An isoleucine in a short strand of the bacterial cell filamentation protein Fic offered a binder both a backbone to pair with and a hydrophobic side chain to rest against. It lay within the site chosen for a 70-residue minibinder. All structures and binding effects described here were inferred by computation, and none was observed in an experiment.

Target sequence: MYSYKPLENKLKELDLTKSDLTTQLGISSRTVAKISKGEKIANNVLVKIADFLHCNPDDLFREVCENHFLQILREEKEAKISGGLYHELQVRMTYNSNHIEGSKLTEDQTRLIFETRTIAVGDGIPVDDIIETSNHFRAIDYVIDKALEPLSENIIKHLHLLLKQGTKDSSLDWFAVGDYKKRANTVGGRETCKPSEVHKAMDKLVTNFNSKSDITIDDIIELHADFEYIHPFQDGNGRVGRLIALKECLRFNIIPFIIEDSKKSFYYRGLANWNQEKGWLRDTCLDGQDTFKRILKVLDIHE

Starting binder sequence: SPVVLVIERDADGDVVFRVVGDLNTAEDLAALRDILRQARDGGKTIIDANVAEGIERLLRLHPEYDERNQ

Predicted starting complex, target first:
Amino acid sequence: MYSYKPLENKLKELDLTKSDLTTQLGISSRTVAKISKGEKIANNVLVKIADFLHCNPDDLFREVCENHFLQILREEKEAKISGGLYHELQVRMTYNSNHIEGSKLTEDQTRLIFETRTIAVGDGIPVDDIIETSNHFRAIDYVIDKALEPLSENIIKHLHLLLKQGTKDSSLDWFAVGDYKKRANTVGGRETCKPSEVHKAMDKLVTNFNSKSDITIDDIIELHADFEYIHPFQDGNGRVGRLIALKECLRFNIIPFIIEDSKKSFYYRGLANWNQEKGWLRDTCLDGQDTFKRILKVLDIHE
Amino acid sequence: SPVVLVIERDADGDVVFRVVGDLNTAEDLAALRDILRQARDGGKTIIDANVAEGIERLLRLHPEYDERNQ
């Protein structure tokens, strides 16, 4: 796809708008709509506009990477670059997502584990918190690796496997690691989808999402809310759901959201009230996009 | 010097803890004992044999910290 922002900037410099392309150059409204949508337009049209603006046709557009953030993450991960977007995503998402779920590890401890694979003992830190932190780094790597694949129940189950592997619960026969819950559970006092019905509910969720075209942040927020409502796993649903959201944001070149632990009460309120007031979860997720945007700005990465 | 856990993985992908640093303080012993207890309760957490040996050595040097002596 293309960005015609360079063209728009040149028009703005001359105090013109895209409507002047129609009124002064006779360019059809359909072609102007293609410019607005980032679609390829005919070369003769580019030349006509370029002549009018006294520039080269190649100055009117740039190619846009459809998976801009994903490409950066993959490059930095492969090159083992520290201090970039991959590094900050790993640390901040792991810390906040685990801390929302009750982890005792600090952001500094999470960063140290990521950078050195070590943690100083003391302070009574639960062993499972350390294991789940290390596991979450692997889950993010899996998301980055699988980002372009359509969402599937196998991907969702594998995220759970990665997150819960080696934890205390993984030794319990009834706690299915990498598989849907075997026992009924509740979230916030509400009964969730029954174990016998989870597969059908999850198949519908994934099929419905994959049937959509022109995915927006609102589609991903809806996916997240519906996933958490089903609550398909015995534990770890919050983290799996947030990792699914990250995957689909990267897949569709949408700025991911990082729900900060300091905002968890708004996040939980948004989830609990999704059926009555979608704006609460939406506002929280958009605030989480602002967290990601601040990381981009500090690192001088173009949105 | 504080006890540092090194986080490694075995062939199955399970976390294994290895201990690095000096095991010469009561705080280090208490922390390691708590970690070992949690690993035993979990049944899936793997603690390097050096951690268990380090705890037993420090218990011999500091019997006042051994719960079995209470």

In the starting model, the binder's first strand ran alongside that isoleucine, Ile119, forming backbone hydrogen bonds with it and with target Arg117 and Val121. The binder's second strand and helices covered a hydrophobic patch made of target Val127, Ile130 and Ile131. Each variant was compared with the parent sequence, meaning the best design available at that point.

The first variant carried p.Lys44Leu, which was predicted to make the binder hold the target far less well. In the parent sequence, Lys44 reached from a binder loop to target Ser170 and Ser171, whereas leucine found no lasting partner. Leucine is shorter than lysine and uncharged, so either reach or charge may have been missing. The substitution was discarded.

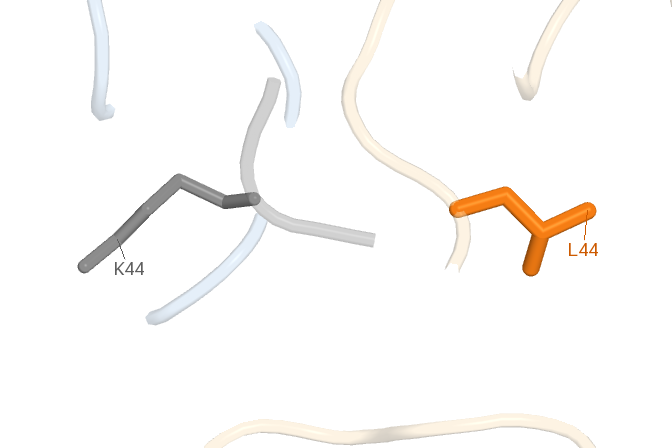
The site of p.Lys44Leu, with the old binder laid onto the new pose, the old side chain gray and the new one orange; target residues, blue in close-ups, are too distant to appear here. Only one of the repeated predictions is pictured each time, with dashes for its possible hydrogen bonds; only those that persist from model to model count as bonds in the text.

In terms of predicted binding, p.Phe17Tyr left the binder inferior to the parent sequence. Phe17, on the second strand, had rested against target Val127, Ile130 and Ile131. Tyrosine kept only Val127, and binder Lys44 also lost touch with target Ser171. A hydroxyl is costly to bury without a hydrogen-bond partner, which may explain why this hydrophobic patch favored phenylalanine.

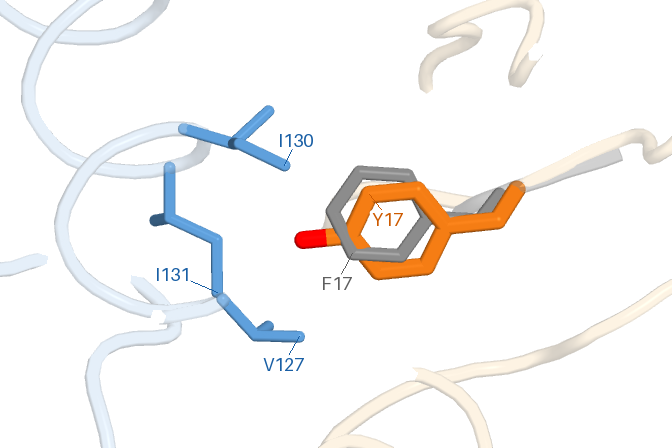
Binder p.Phe17Tyr beside target Val127, Ile130 and Ile131.

The computed affinity of the p.Val3Trp variant sank far below that of the parent sequence. Val3, just ahead of the first strand, had both touched target Val121 and formed a backbone hydrogen bond with it. Tryptophan lay against target Arg117 instead, while binder Leu5 lost target Val121 and binder Lys44 lost target Ser171. The bulky ring probably disturbed the alignment at this end of the strand.

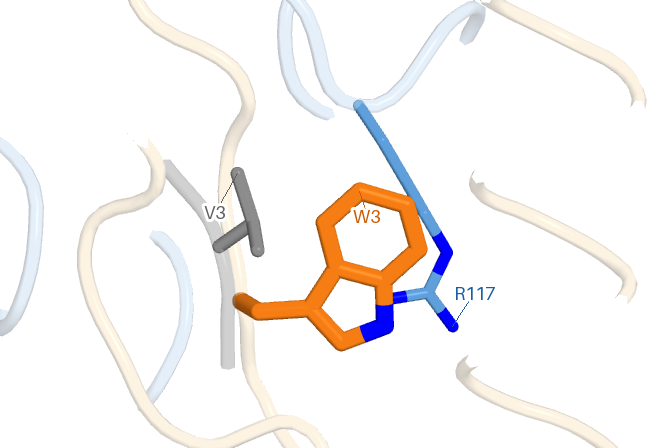
Binder p.Val3Trp with target Arg117, the old binder laid onto the new pose.

Relative to the parent sequence, p.Ile7Ser gave a much poorer predicted binder. Ile7, on the first strand, had nestled among target Ile113, Arg117 and Ile130 while pairing its backbone with that of Arg117. The serine variant could not be placed reliably on the target. Serine can make the same backbone bond, so the likely loss was the hydrophobic bulk beside it.

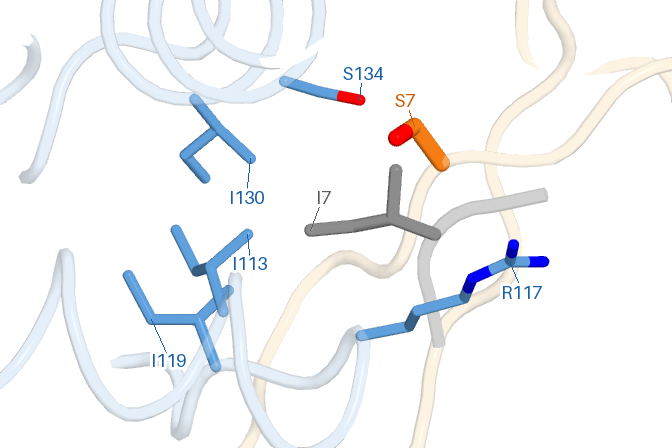
Binder p.Ile7Ser laid onto the earlier pose, among target Ile113, Arg117, Ile119, Ile130 and Ser134.

The substitution p.Lys44Ile amounted to a large downgrade in modelled binding. The loop lysine had leaned on target Ser170 and Ser171, but with isoleucine there the complex had no dependable arrangement. Together with the leucine result, this suggested that a branched hydrocarbon could not stand in for this lysine.

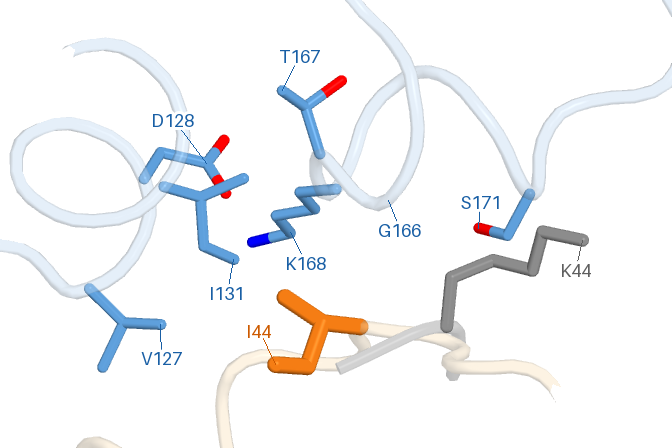
Binder p.Lys44Ile laid onto the earlier pose, near target residues including Val127, Asp128, Ile131, Thr167 and Ser171.

The prediction for p.Ile7Asp was that it made the design bind far worse. Where isoleucine had fitted against target Ile113, Arg117 and Ile130, aspartate yielded no trustworthy binding geometry. Burying a carboxylate among isoleucines is expensive, and the nearby arginine apparently did not compensate. As with serine, a small polar group seemed unable to fill this space.

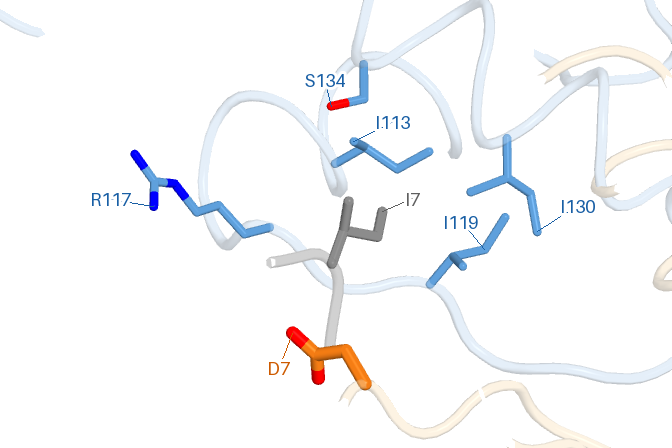
Binder p.Ile7Asp superposed on the earlier pose, with target Ile113, Arg117, Ile119, Ile130 and Ser134.

For binding the target, p.Phe17Trp was expected to be far inferior to the parent sequence. Phenylalanine had covered target Val127, Ile130 and Ile131, while the placement of the tryptophan variant was too uncertain to assign contacts. Tyrosine and tryptophan are both larger than phenylalanine and both carry a polar group, so aromatic character alone appeared insufficient.

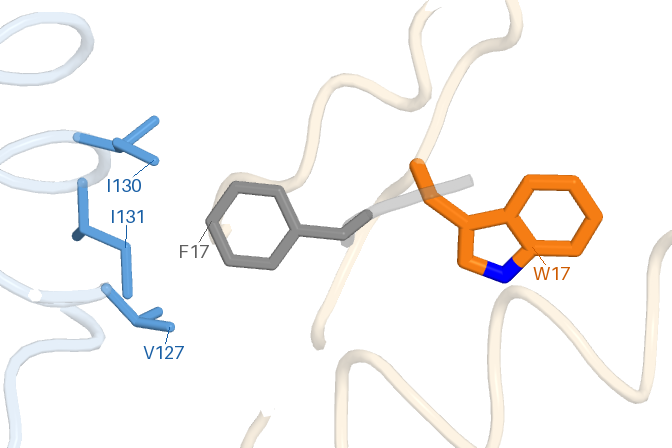
Binder p.Phe17Trp with target Val127, Ile130 and Ile131.

The p.Asp48Ala variant's predicted affinity fell far below that of the parent sequence. Asp48, in the binder's second helix, had made no steady contact with the target, yet the alanine variant lacked a reliable bound position. The contacts did not explain this result, and the starting design remained the parent sequence.

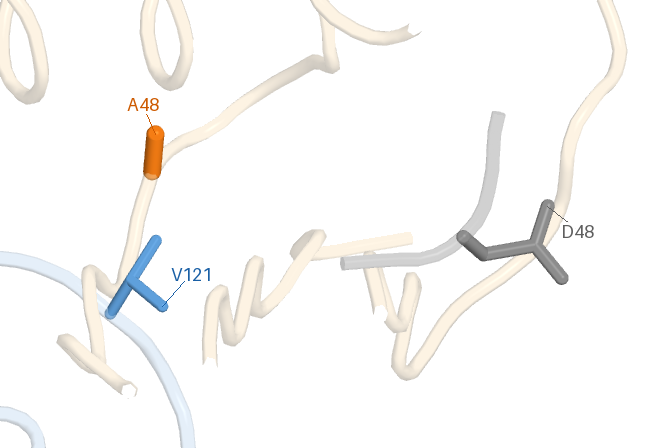
Binder p.Asp48Ala laid onto the earlier pose, with target Val121.

Compared with the parent sequence, p.Lys44Ala produced a far poorer binder in the model. Alanine gave up the lysine's contacts with target Ser170 and Ser171 and made no stable ones of its own. Binder Gly13 also lost its backbone hydrogen bond to target Gln165, and binder Gln38 no longer touched target Pro126. Small and large nonpolar replacements had now fared alike, pointing to a need for lysine's length or charge.

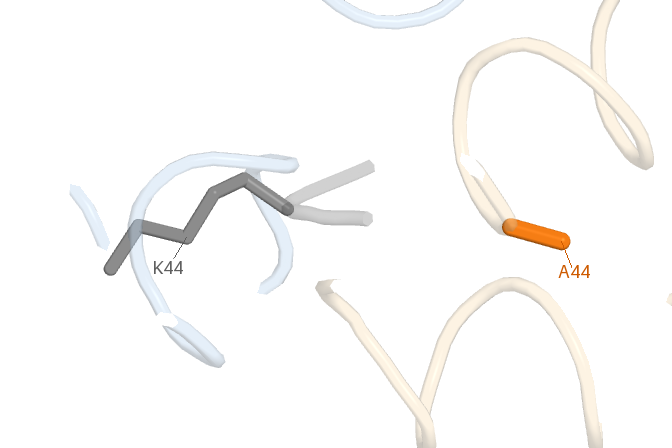
Binder p.Lys44Ala, with the old binder laid onto the new pose and no target residue near enough to draw.

The substitution p.Val20Ala counted as an upgrade to predicted binding. Neither valine nor alanine at this second-strand position touched the target consistently, and the only contact change was that binder Lys44 left target Ser171. That particular contact was therefore apparently dispensable. A smaller side chain may have let the binder's own fold settle differently, but the contacts did not account for the gain. This variant became the parent sequence.

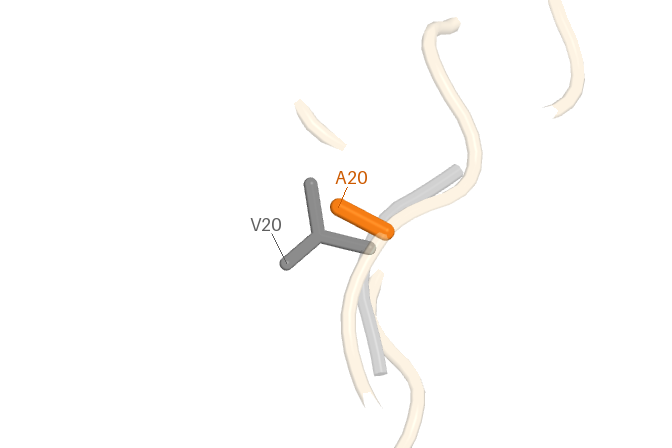
Binder p.Val20Ala, with no target residue near enough to draw.

On this new background, p.Leu5Ser was computed to make binding far worse. Leu5, on the first strand, had paired its backbone with target Ile119 and laid its side chain against Ile119 and Val121. With serine, no convincing complex emerged. As at binder position 7, strand pairing seemed to need hydrophobic support, which can shield backbone hydrogen bonds from water.

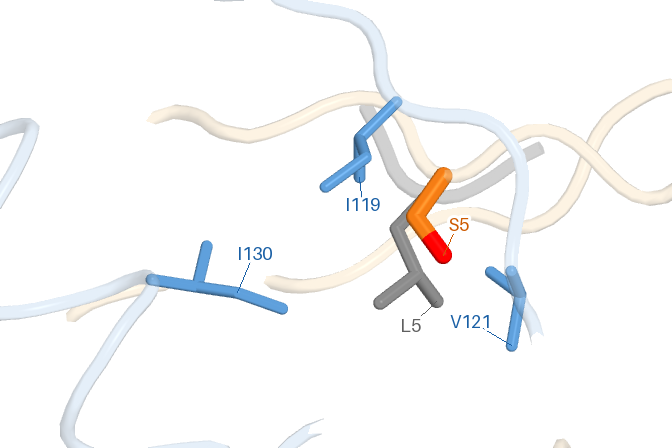
Binder p.Leu5Ser beside target Ile119, Val121 and Ile130.

In modelled binding, p.Val6Gln was inferior to the parent sequence. Val6, also on the first strand, had only grazed target Arg117 and Thr118. Glutamine made fuller contact with Thr118, but the backbone hydrogen bond from binder Gly13 to target Gln165 disappeared. Valine favors strand geometry more than glutamine does, so the added contact may not have repaid its structural cost.

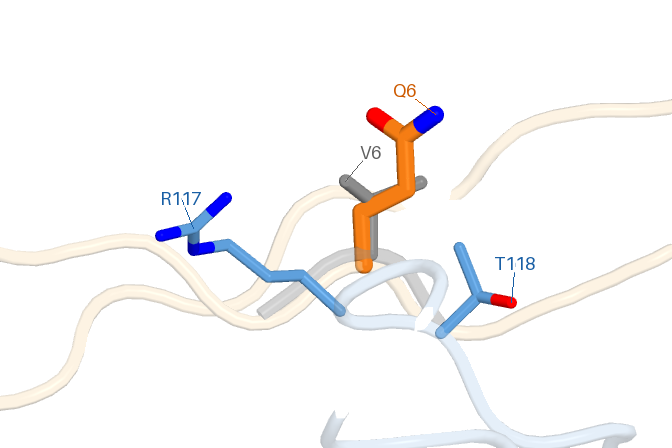
Binder p.Val6Gln next to target Arg117 and Thr118.

The expected affinity of the p.Phe17Ser variant dropped far below that of the parent sequence. Without the ring that had spanned target Val127, Ile130 and Ile131, the binder could not be positioned with confidence. Smaller and larger replacements, all bearing polar groups, had now lost ground, suggesting that the patch suited a nonpolar side chain of about phenylalanine's size.

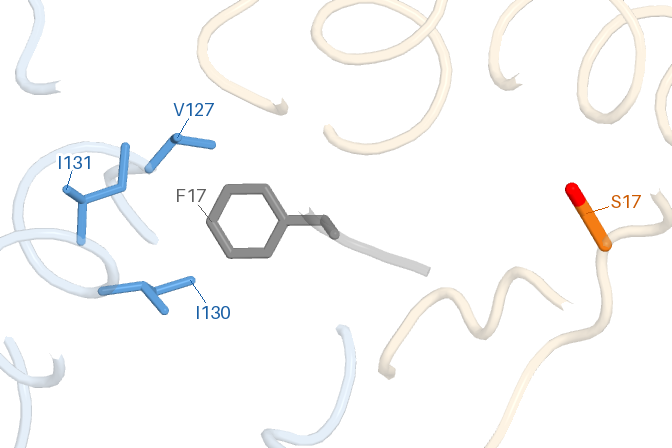
Binder p.Phe17Ser laid onto the earlier pose, with target Val127, Ile130 and Ile131.

Relative to the parent sequence, p.Ala31Leu made a poorer predicted binder. Ala31, in the first helix, sat against target Val121 and Gly122. Leucine touched the same residues, and binder Ile7 gained a contact with target Thr118. The helix probably lay close enough to this target loop that extra bulk was a burden, and alanine was retained.

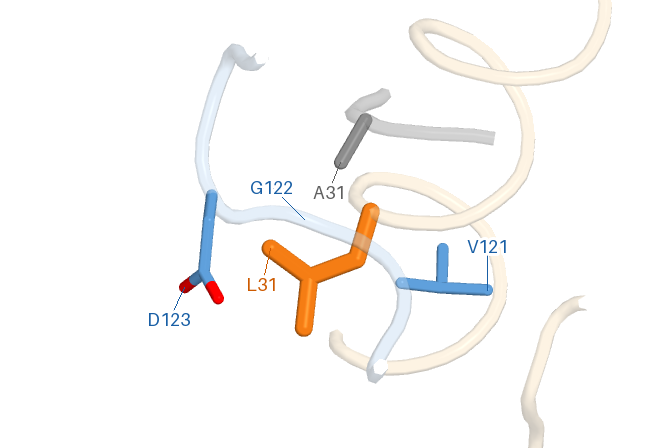
Binder p.Ala31Leu beside target Val121, Gly122 and Asp123.

The substitution p.Asp48Ala, now made alongside p.Val20Ala, was an upgrade to computed binding. Position 48 in the second helix had no steady target contact before or after, but binder Lys44 gained a contact with target Val127 and a salt bridge with target Asp128. Removing a nearby negative charge may have freed the lysine to pair with the target's aspartate. That could not be the whole explanation, because the same substitution had been predicted to be far worse with Val20 present. Its benefit apparently depended on Ala20, and the double variant became the parent sequence.

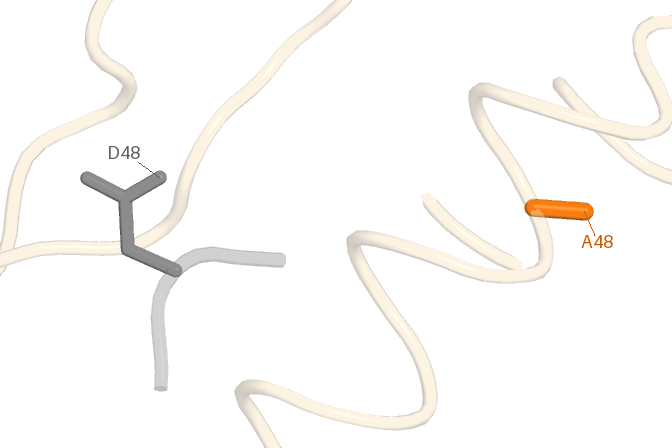
Binder p.Asp48Ala, with the old binder laid onto the new pose and no target residue close enough to show.

The variant carrying p.Val4Asn was predicted to bind the target worse than the parent sequence. Val4, on the first strand, had rested on target Thr118 and Ile119, whereas asparagine only brushed the stretch from Thr118 to Val121. Binder Leu5 lost its packing against target Ile119, and binder Arg9 lost its hydrogen bond to the backbone of target Ser134. Binder Phe17 gained contact with target Ile131, and binder Lys44 traded target Val127 for Gly166, touching it and hydrogen bonding to its backbone. Asparagine, polar and poorly suited to strands, probably loosened the pairing, and it was not kept.

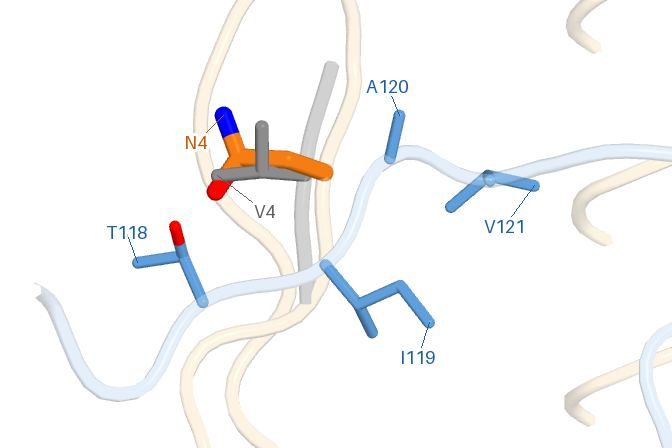
Binder p.Val4Asn along target Thr118, Ile119, Ala120 and Val121.

The best design overall carried p.Val20Ala and p.Asp48Ala. It was predicted to bind far better than the starting design, and its interface was modelled with confidence.

Final binder sequence: SPVVLVIERDADGDVVFRVAGDLNTAEDLAALRDILRQARDGGKTIIAANVAEGIERLLRLHPEYDERNQ

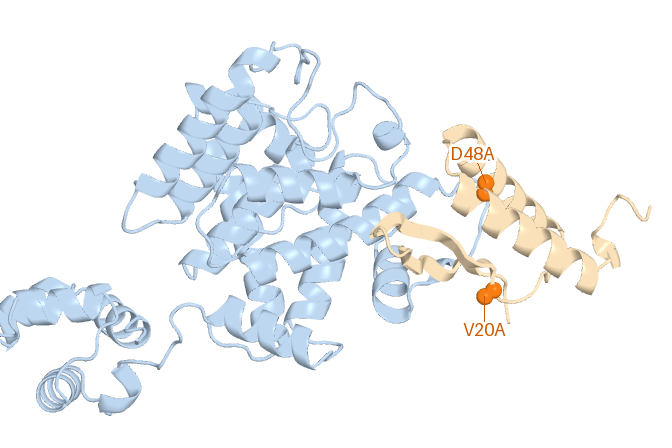
The whole final complex, with the target pale blue, the binder pale orange and the side chains introduced by p.Val20Ala and p.Asp48Ala as orange spheres.

For this target, the predictions favored a hydrophobic binder strand paired with target Arg117 and Ile119, with Val4, Leu5 and Ile7 supplying the packing and valines retained at positions 3 and 6. They favored binder Phe17 against target Val127 and Ile130, accompanied by Val15 and Ile35, and a small alanine at binder position 31 facing target Val121 and Gly122. Binder position 44 did best as a long, positively charged lysine, which in the final model reached target Asp128. Hydrogen bonds from binder Arg9, Asp12, Gly13, Asp14 and Gln38 completed the interface, although no variant tested those positions.

The predictions disfavored polar replacements at binder positions 4 to 7, added bulk at positions 3 and 31, larger or more polar residues at 17, and nonpolar residues at 44. The gains came from alanines at positions 20 and 48, neither in steady contact with the target, and Ala48 was favored only once Ala20 was in place.